# Mutating a minibinder against the copper chaperone PCu(A)C

The target is the copper chaperone PCu(A)C from Kordiimonas.

Target sequence: MKKLLLSTLILIANFYTPAASMHEGDDHVHGLEISQPWARQTGNRTVSAAIYMNVANKGAFLDQLIDVTSDAAERVQVHQSLEQDGIMRMHHVSALPIAPNENLAFEPGGYHIMLTRLASPLKEGDIFPVTLTFEKAGDVTVHVLVTGIAGLQE

Starting binder sequence: QDFDLYDLVAFFVPLGLSGLEQDDDTLTGRTAKGDAIVKIVRDGDKLRVKVTDKDGKSVEKNYSLDDFKKDDDSFELNLKNFNFPGFNFDFDFQ

This is the structural model for those sequences.
Amino acid sequence: MKKLLLSTLILIANFYTPAASMHEGDDHVHGLEISQPWARQTGNRTVSAAIYMNVANKGAFLDQLIDVTSDAAERVQVHQSLEQDGIMRMHHVSALPIAPNENLAFEPGGYHIMLTRLASPLKEGDIFPVTLTFEKAGDVTVHVLVTGIAGLQE
Amino acid sequence: QDFDLYDLVAFFVPLGLSGLEQDDDTLTGRTAKGDAIVKIVRDGDKLRVKVTDKDGKSVEKNYSLDDFKKDDDSFELNLKNFNFPGFNFDFDFQ
């Protein structure tokens, strides 16, 4: 009986991955997959900017995006743009649920990460870090590509 | 003032504006098809919005900043009030 318990512990140890690199460009943590994070260039003056991306929950649990931070701006928030009956609205989203097997797109006219009071202009070709905090998965850092005026290339 | 033109960037992106650039109190962009230039100038609590076509013809309208800010966390615009005769914006909502 005692020997069976030890065998179970050994098998559990075989399922952990090595400390996966959270290197620059790593957008896959705890079943969350963040892909193609981008923002448009801002010209020569400091302005606000919007970050777009895809967030897929490949995990088994409901998770929520509850915070976003970056040294690129003084204020960083998730916003949603909506239109109904000729009324356009944009509002702050304090918690954004992402269900198992859900792919949530951040795109113009929908969800976006709003950067307000940029520390410096965003120039085409720049790459800068943004940290997304999920309730279950914790912090996920992604590197945002600054695109030209046309947005993300094919 | 407390309401700053930077807060409007993401608001104007869904109107189909691209190439947004700010210089002091002026925000400049292009319509989604690139056939017109949109210039938005803050003057105190007012916004002057001027849309200019490729031939240099323009329409200018004035707005209050209160037409956009509803409360601390939201913005709102009646799109019927954002109408420039002879110009067509591609709104990008989903």

All structures and changes in binding described here are computed predictions, unconfirmed by measurement.

## Round 1: L15F, S18G

What follows from placing an aromatic ring in the binder's helix 1 and a glycine in its strand 1?

Prediction: The variant outperforms the start in silico and becomes the template, the design on which further mutations are made. The start has no reliable placement on the target. Now Phe15 rests against target Met88, a favorable pairing of ring and methionine, while Gly18 grazes target Arg40, Gln41 and Ile149. Either mutation could be responsible.

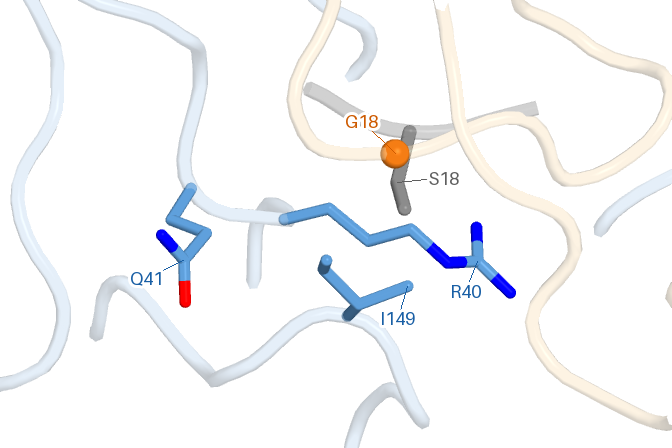
S18G near target Arg40, Gln41 and Ile149, with the old binder overlaid on the new pose (old side chain gray, new orange, target blue). In every panel, a dashed line is a polar contact in that particular model; the text follows the consensus of the predictions, so the two can differ.

## Round 2: G19V, F75M

How do valine in strand 1 and methionine in strand 7 fare together?

Prediction: The rank is about the same, and the template stays. Gly19's backbone hydrogen bond to target Gln41 disappears, and Val19 only brushes target Ile149. Met75 keeps the backbone bond to target Met90 and adds packing there. Gains and losses may cancel.

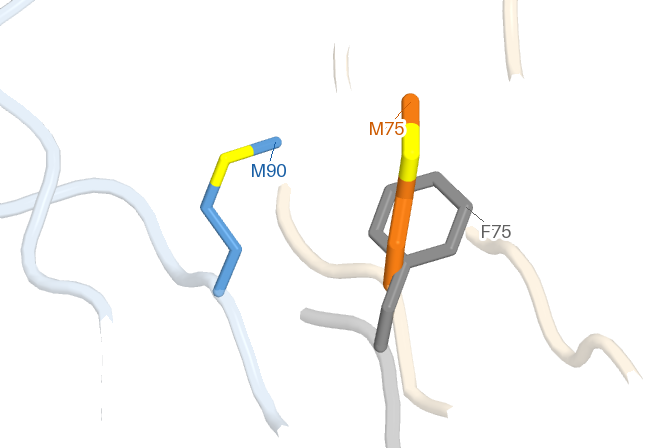
F75M beside target Met90.

## Round 3: V13I, P14G

What if helix 1 gains a methyl group and trades rigid proline for glycine?

Prediction: Modelled binding is essentially unchanged, so neither mutation is kept. Ile13 adds target Ser48 to valine's contacts with target Ala49, Ala50 and Met114. Gly14 exchanges proline's packing against target Met90 for a backbone hydrogen bond to target Ser81. Binder Phe15 gains contacts, but Gly19 loses its bond to target Gln41, perhaps offsetting them.

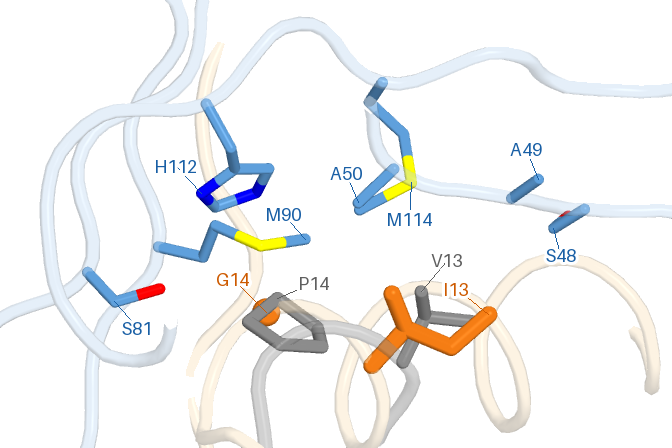
V13I and P14G among target Ser48, Ala49, Ala50, Ser81, Met90 and Met114.

## Round 4: G19V

What does this strand 1 mutation do alone?

Prediction: It ranks lower than the template and is dropped. Gly19 bonded to the backbone of target Gln41, whereas the variant cannot be placed with confidence. Branched valine may be hard to accommodate in this arrangement.

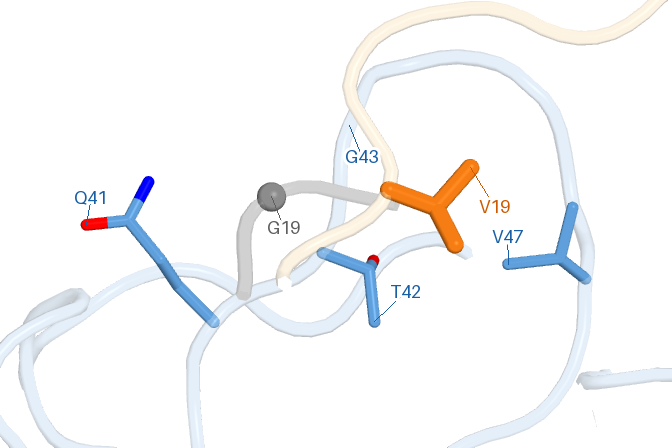
G19V overlaid on the template's pose, near target Gln41, Thr42, Gly43 and Val47.

## Round 5: V13I, L79V, F91K

How does isoleucine in helix 1 combine with a shorter side chain and a positive charge in the loops?

Prediction: The computed effect is negative, and the template stands. No dependable complex emerges. Previously, Val13 lay against target Ala49, Ala50 and Met114, while Leu79 and Phe91 both touched target Met88. Reducing the nonpolar cover on that methionine may hurt, though no mutation is isolated.

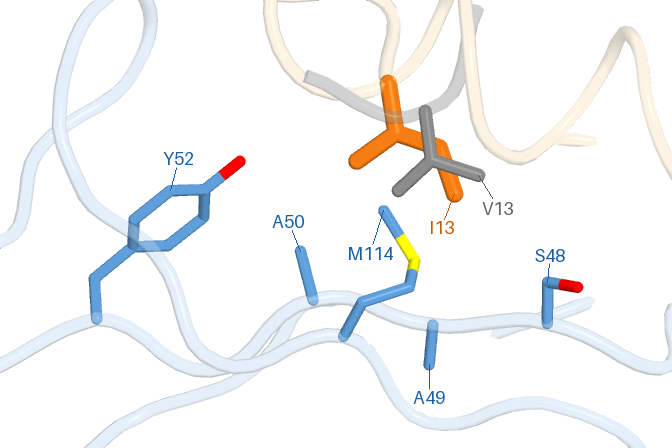
V13I near target Ser48, Ala49, Ala50, Tyr52 and Met114.

## Round 6: D90T

Does removing a negative charge from a binder loop matter?

Prediction: The variant underperforms in silico and is discarded. Its position on the target becomes uncertain, although Asp90 had no persistent contact there. The contacts do not explain this result.

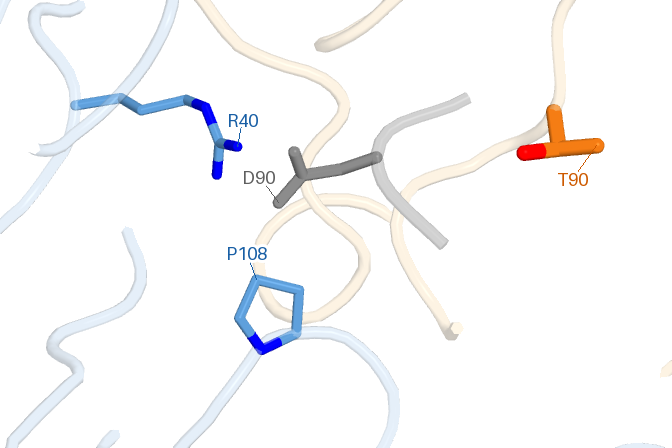
D90T overlaid on the template's pose, near target Arg40 and Pro108.

## Round 7: Y6M, R30A

What happens when helix 1 loses a ring and strand 2 an arginine?

Prediction: Binding is expected to be weaker, so the template remains. Tyr6 leaned on target Thr116 and Arg117, and Arg30 on target Ile149; the variant has no convincing docked structure. Alanine probably cannot replace arginine's long hydrocarbon stem, but Y6M may also contribute.

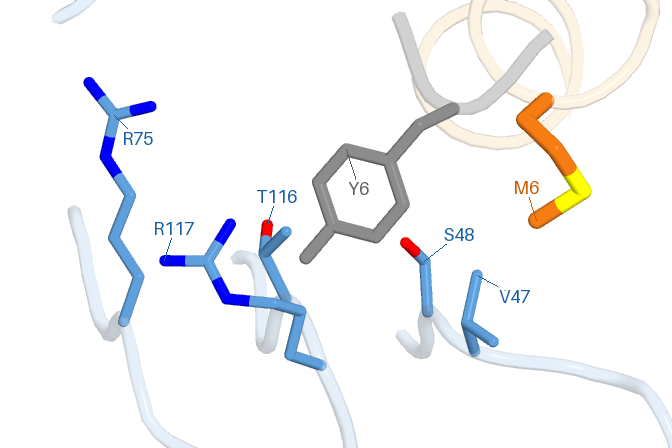
Y6M near target Val47, Ser48, Arg75, Thr116 and Arg117.

## Round 8: Y6D, E21D, L79K

How do aspartates in helix 1 and strand 1 perform alongside a loop lysine?

Prediction: The trio ranks lower and is not adopted. Asp6 touches target Val47 instead of Thr116 and Arg117. The shorter Asp21 loses Glu21's salt bridge to target Arg45, while Lys79 keeps leucine's contacts and gains a salt bridge to target Glu83. The losses may outweigh that gain.

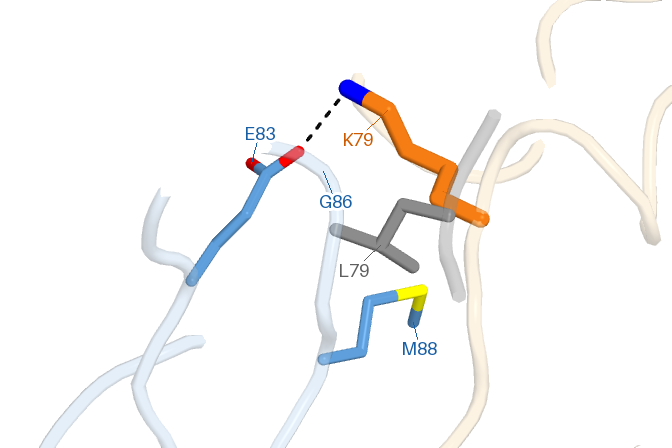
L79K with target Glu83, Gly86 and Met88.

## Round 9: E76Q, N78Y, F91Y

What comes of neutralizing a strand 7 glutamate and adding tyrosines in that strand and a loop?

Prediction: Modelled binding is far weaker, and the template is retained. Glu76 had formed a salt bridge with target Arg89, Asn78 had touched target Ile87, and Phe91 had met target Met88, Pro108 and Gly109. The variant lacks a reliable binding mode, possibly through lost charge pairing or added bulk.

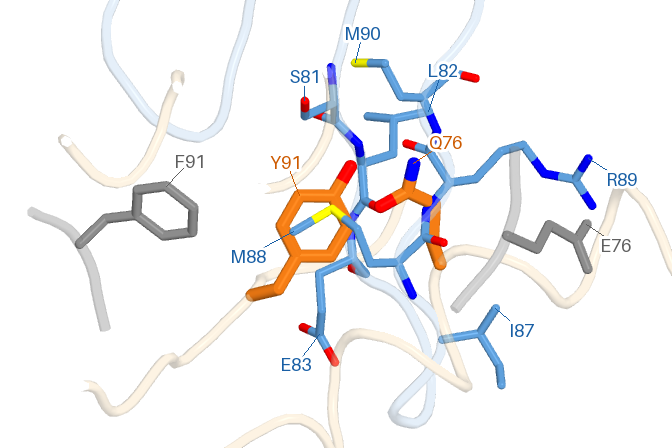
F91Y and E76Q overlaid on the template's pose, near target residues including Ile87, Met88 and Arg89.

## Round 10: P14G, G19V, A32I

What if two earlier mutations, in helix 1 and strand 1, join a loop isoleucine?

Prediction: This combination ranks higher and becomes the template. The binder shifts on the target. Gly14 hydrogen-bonds to target Ser81 in place of proline's contact with target Met90, and Val19 trades its bond to target Gln41 for packing against target Thr46. Ile32 reaches target Pro108, whereas alanine only skimmed the surface. Phe15 also gains target Ser81, Leu82 and Arg89. Since G19V alone ranked lower, its effect may depend on its partners, or be outweighed by them.

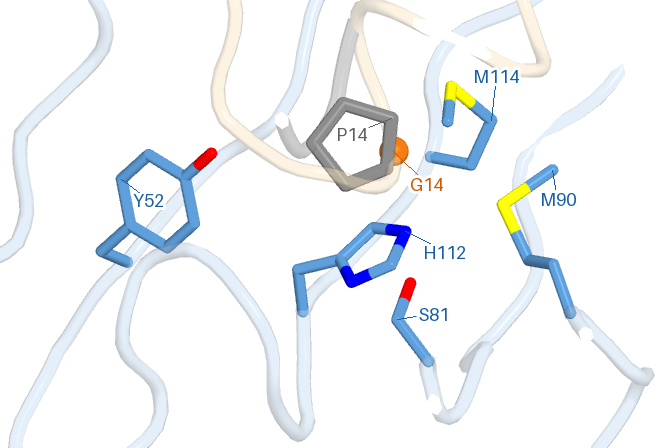
P14G near target Tyr52, Ser81, Met90, His112 and Met114.

## Round 11: L79K

How does the loop lysine fare by itself?

Prediction: Its computed effect is positive, and it joins the template. Like leucine, Lys79 bonds to the backbone of target Gly86 and lies against target Met88, but it adds a salt bridge to target Glu83. Lysine seems to suit both neighbors, offering a nonpolar stem and a charged tip. The accompanying mutations may have masked this in round 8, although the template also differed.

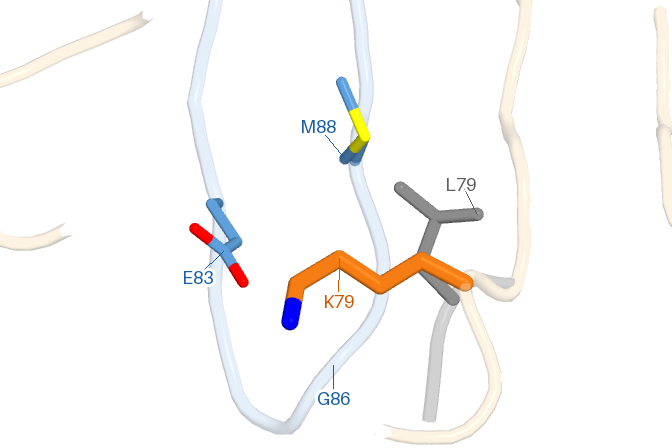
L79K beside target Glu83, Gly86 and Met88.

## Round 12: V13I, L77I

What do two conservative changes, in helix 1 and strand 7, produce?

Prediction: The pair underperforms by a wide margin in silico and is dropped. Ile13 again adds target Ser48. Ile77 keeps the backbone bond to target Met88 but loses leucine's packing there, and binder Gly16 and Leu17 lose their hydrogen bonds to target Arg40. Small changes in shape may thus disturb other parts of the interface.

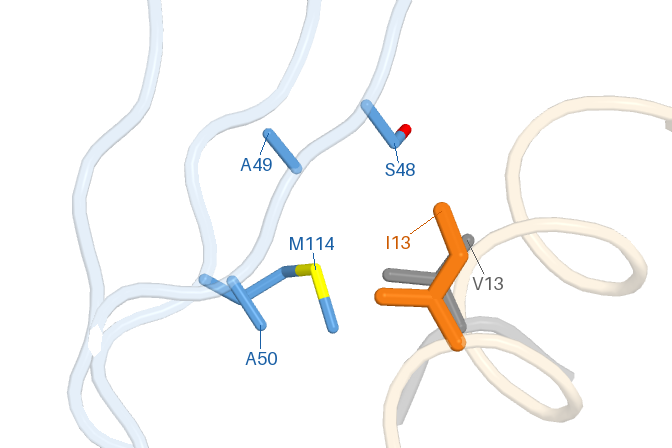
V13I with target Ser48, Ala49, Ala50 and Met114.

## Round 13: Q22I, R30L

What is the effect of making strands 1 and 2 more hydrophobic?

Prediction: Expected binding is weaker, leaving the template in place. Ile22 settles against target Val47, which glutamine only grazed. Leu30 retains contact with target Ile149 and gains a backbone bond to target Arg40, while Leu17 loses its own. These contacts do not clearly explain the decline.

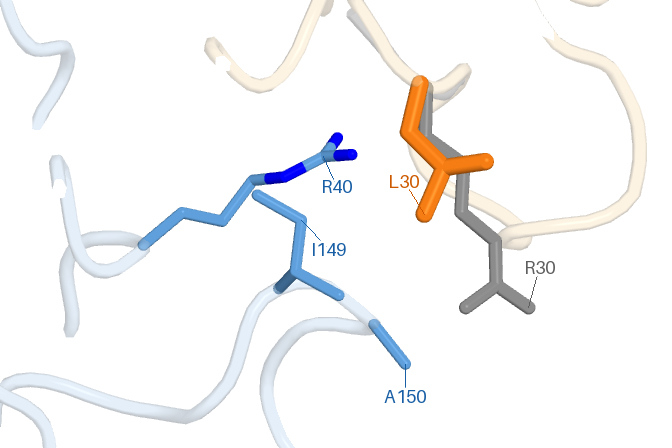
R30L near target Arg40, Ile149 and Ala150.

## Round 14: D73H, F75Y

How does the binder respond to tyrosine in strand 7 and histidine just before it?

Prediction: It ranks lower, and neither mutation is carried forward. His73 and Tyr75 preserve the backbone bonds to target His92 and Met90, respectively, and Tyr75 adds packing on that methionine. Binder Leu17 again loses its bond to target Arg40, a possible cause.

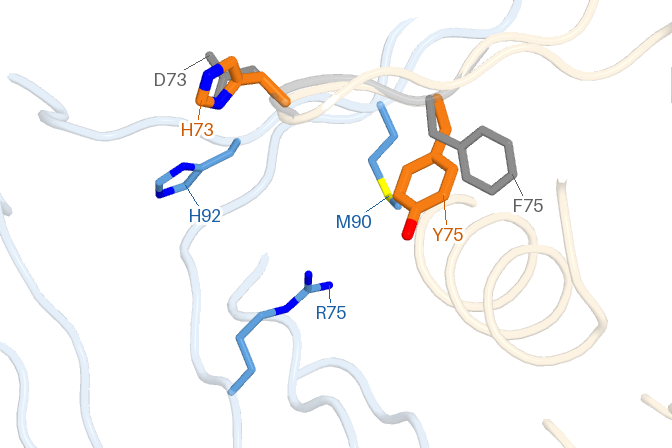
F75Y and D73H with target Arg75, Met90 and His92.

## Round 15: Y6N, F93V

What if aromatic residues in helix 1 and the tail become smaller?

Prediction: Modelled binding is stronger, and both mutations enter the template. Asn6 touches target Val47, as Tyr6 did, and neither Phe93 nor Val93 makes lasting contact. Binder Val13 even loses target Met114, so the contacts leave this gain unexplained.

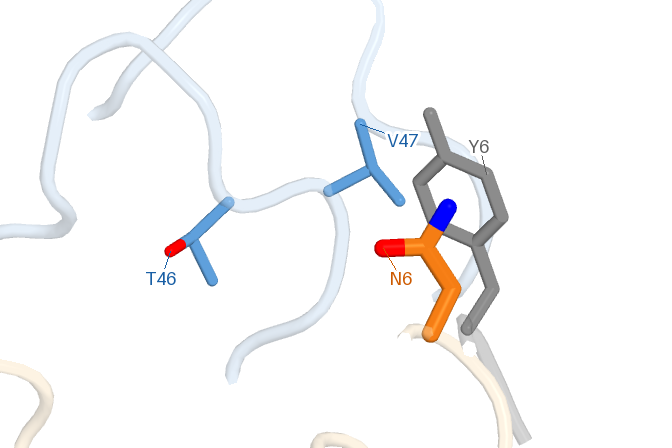
Y6N beside target Thr46 and Val47.

## Round 16: L77I, D92E

How does isoleucine in strand 7 fare with a longer acidic residue in the tail?

Prediction: The variant underperforms in silico and is set aside. Ile77 keeps both the backbone bond and the packing with target Met88, but binder Phe84 loses contact with that methionine. Neither Asp92 nor Glu92 engages the target steadily. Both L77I variants rank lower, hinting that leucine's shape fits better, though the mutation is never tested alone.

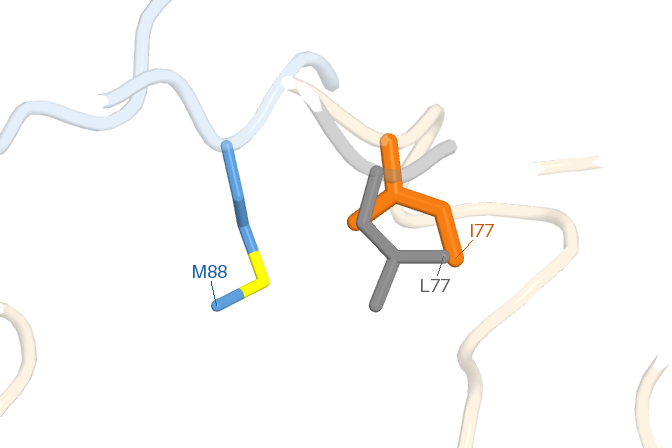
L77I beside target Met88.

## The resulting design

The best design comes from round 15 and ranks far higher than the start. It carries Y6N, P14G, L15F, S18G, G19V, A32I, L79K and F93V.

Final binder sequence: QDFDLNDLVAFFVGFGLGVLEQDDDTLTGRTIKGDAIVKIVRDGDKLRVKVTDKDGKSVEKNYSLDDFKKDDDSFELNKKNFNFPGFNFDFDVQ

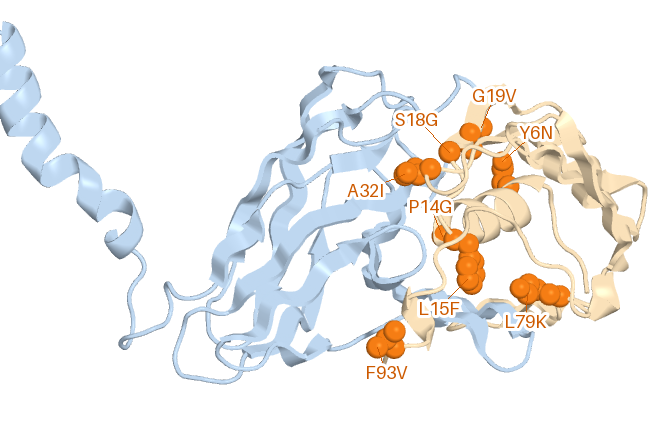
The final complex, with the target pale blue, the binder pale orange and mutated side chains as orange spheres.

## What this target wants

The predictions favor backbone pairing of binder residues 73, 75, 77 and 79 with target His92, Met90, Met88 and Gly86, and nonpolar cover for target Met88 from binder Phe11, Phe15, Leu77 and Phe84. They also favor complementary charges: binder Lys79 with target Glu83, the only gain isolated to one mutation; Glu76 with target Arg89; and Asp23 and Asp24 with target Arg45.

Elsewhere, the preferred model has Gly14 bonding to target Ser81, branched nonpolar side chains at binder positions 19 and 32, and backbone bonds from Gly16 and Leu17 to target Arg40.

The predictions discourage changes that disrupt those Arg40 bonds, uncover target Met88 or remove salt bridges. Isoleucine at binder position 77 and replacements for binder Arg30 or Phe91 also look unfavorable, though only combinations support this, while D90T ranks lower on its own.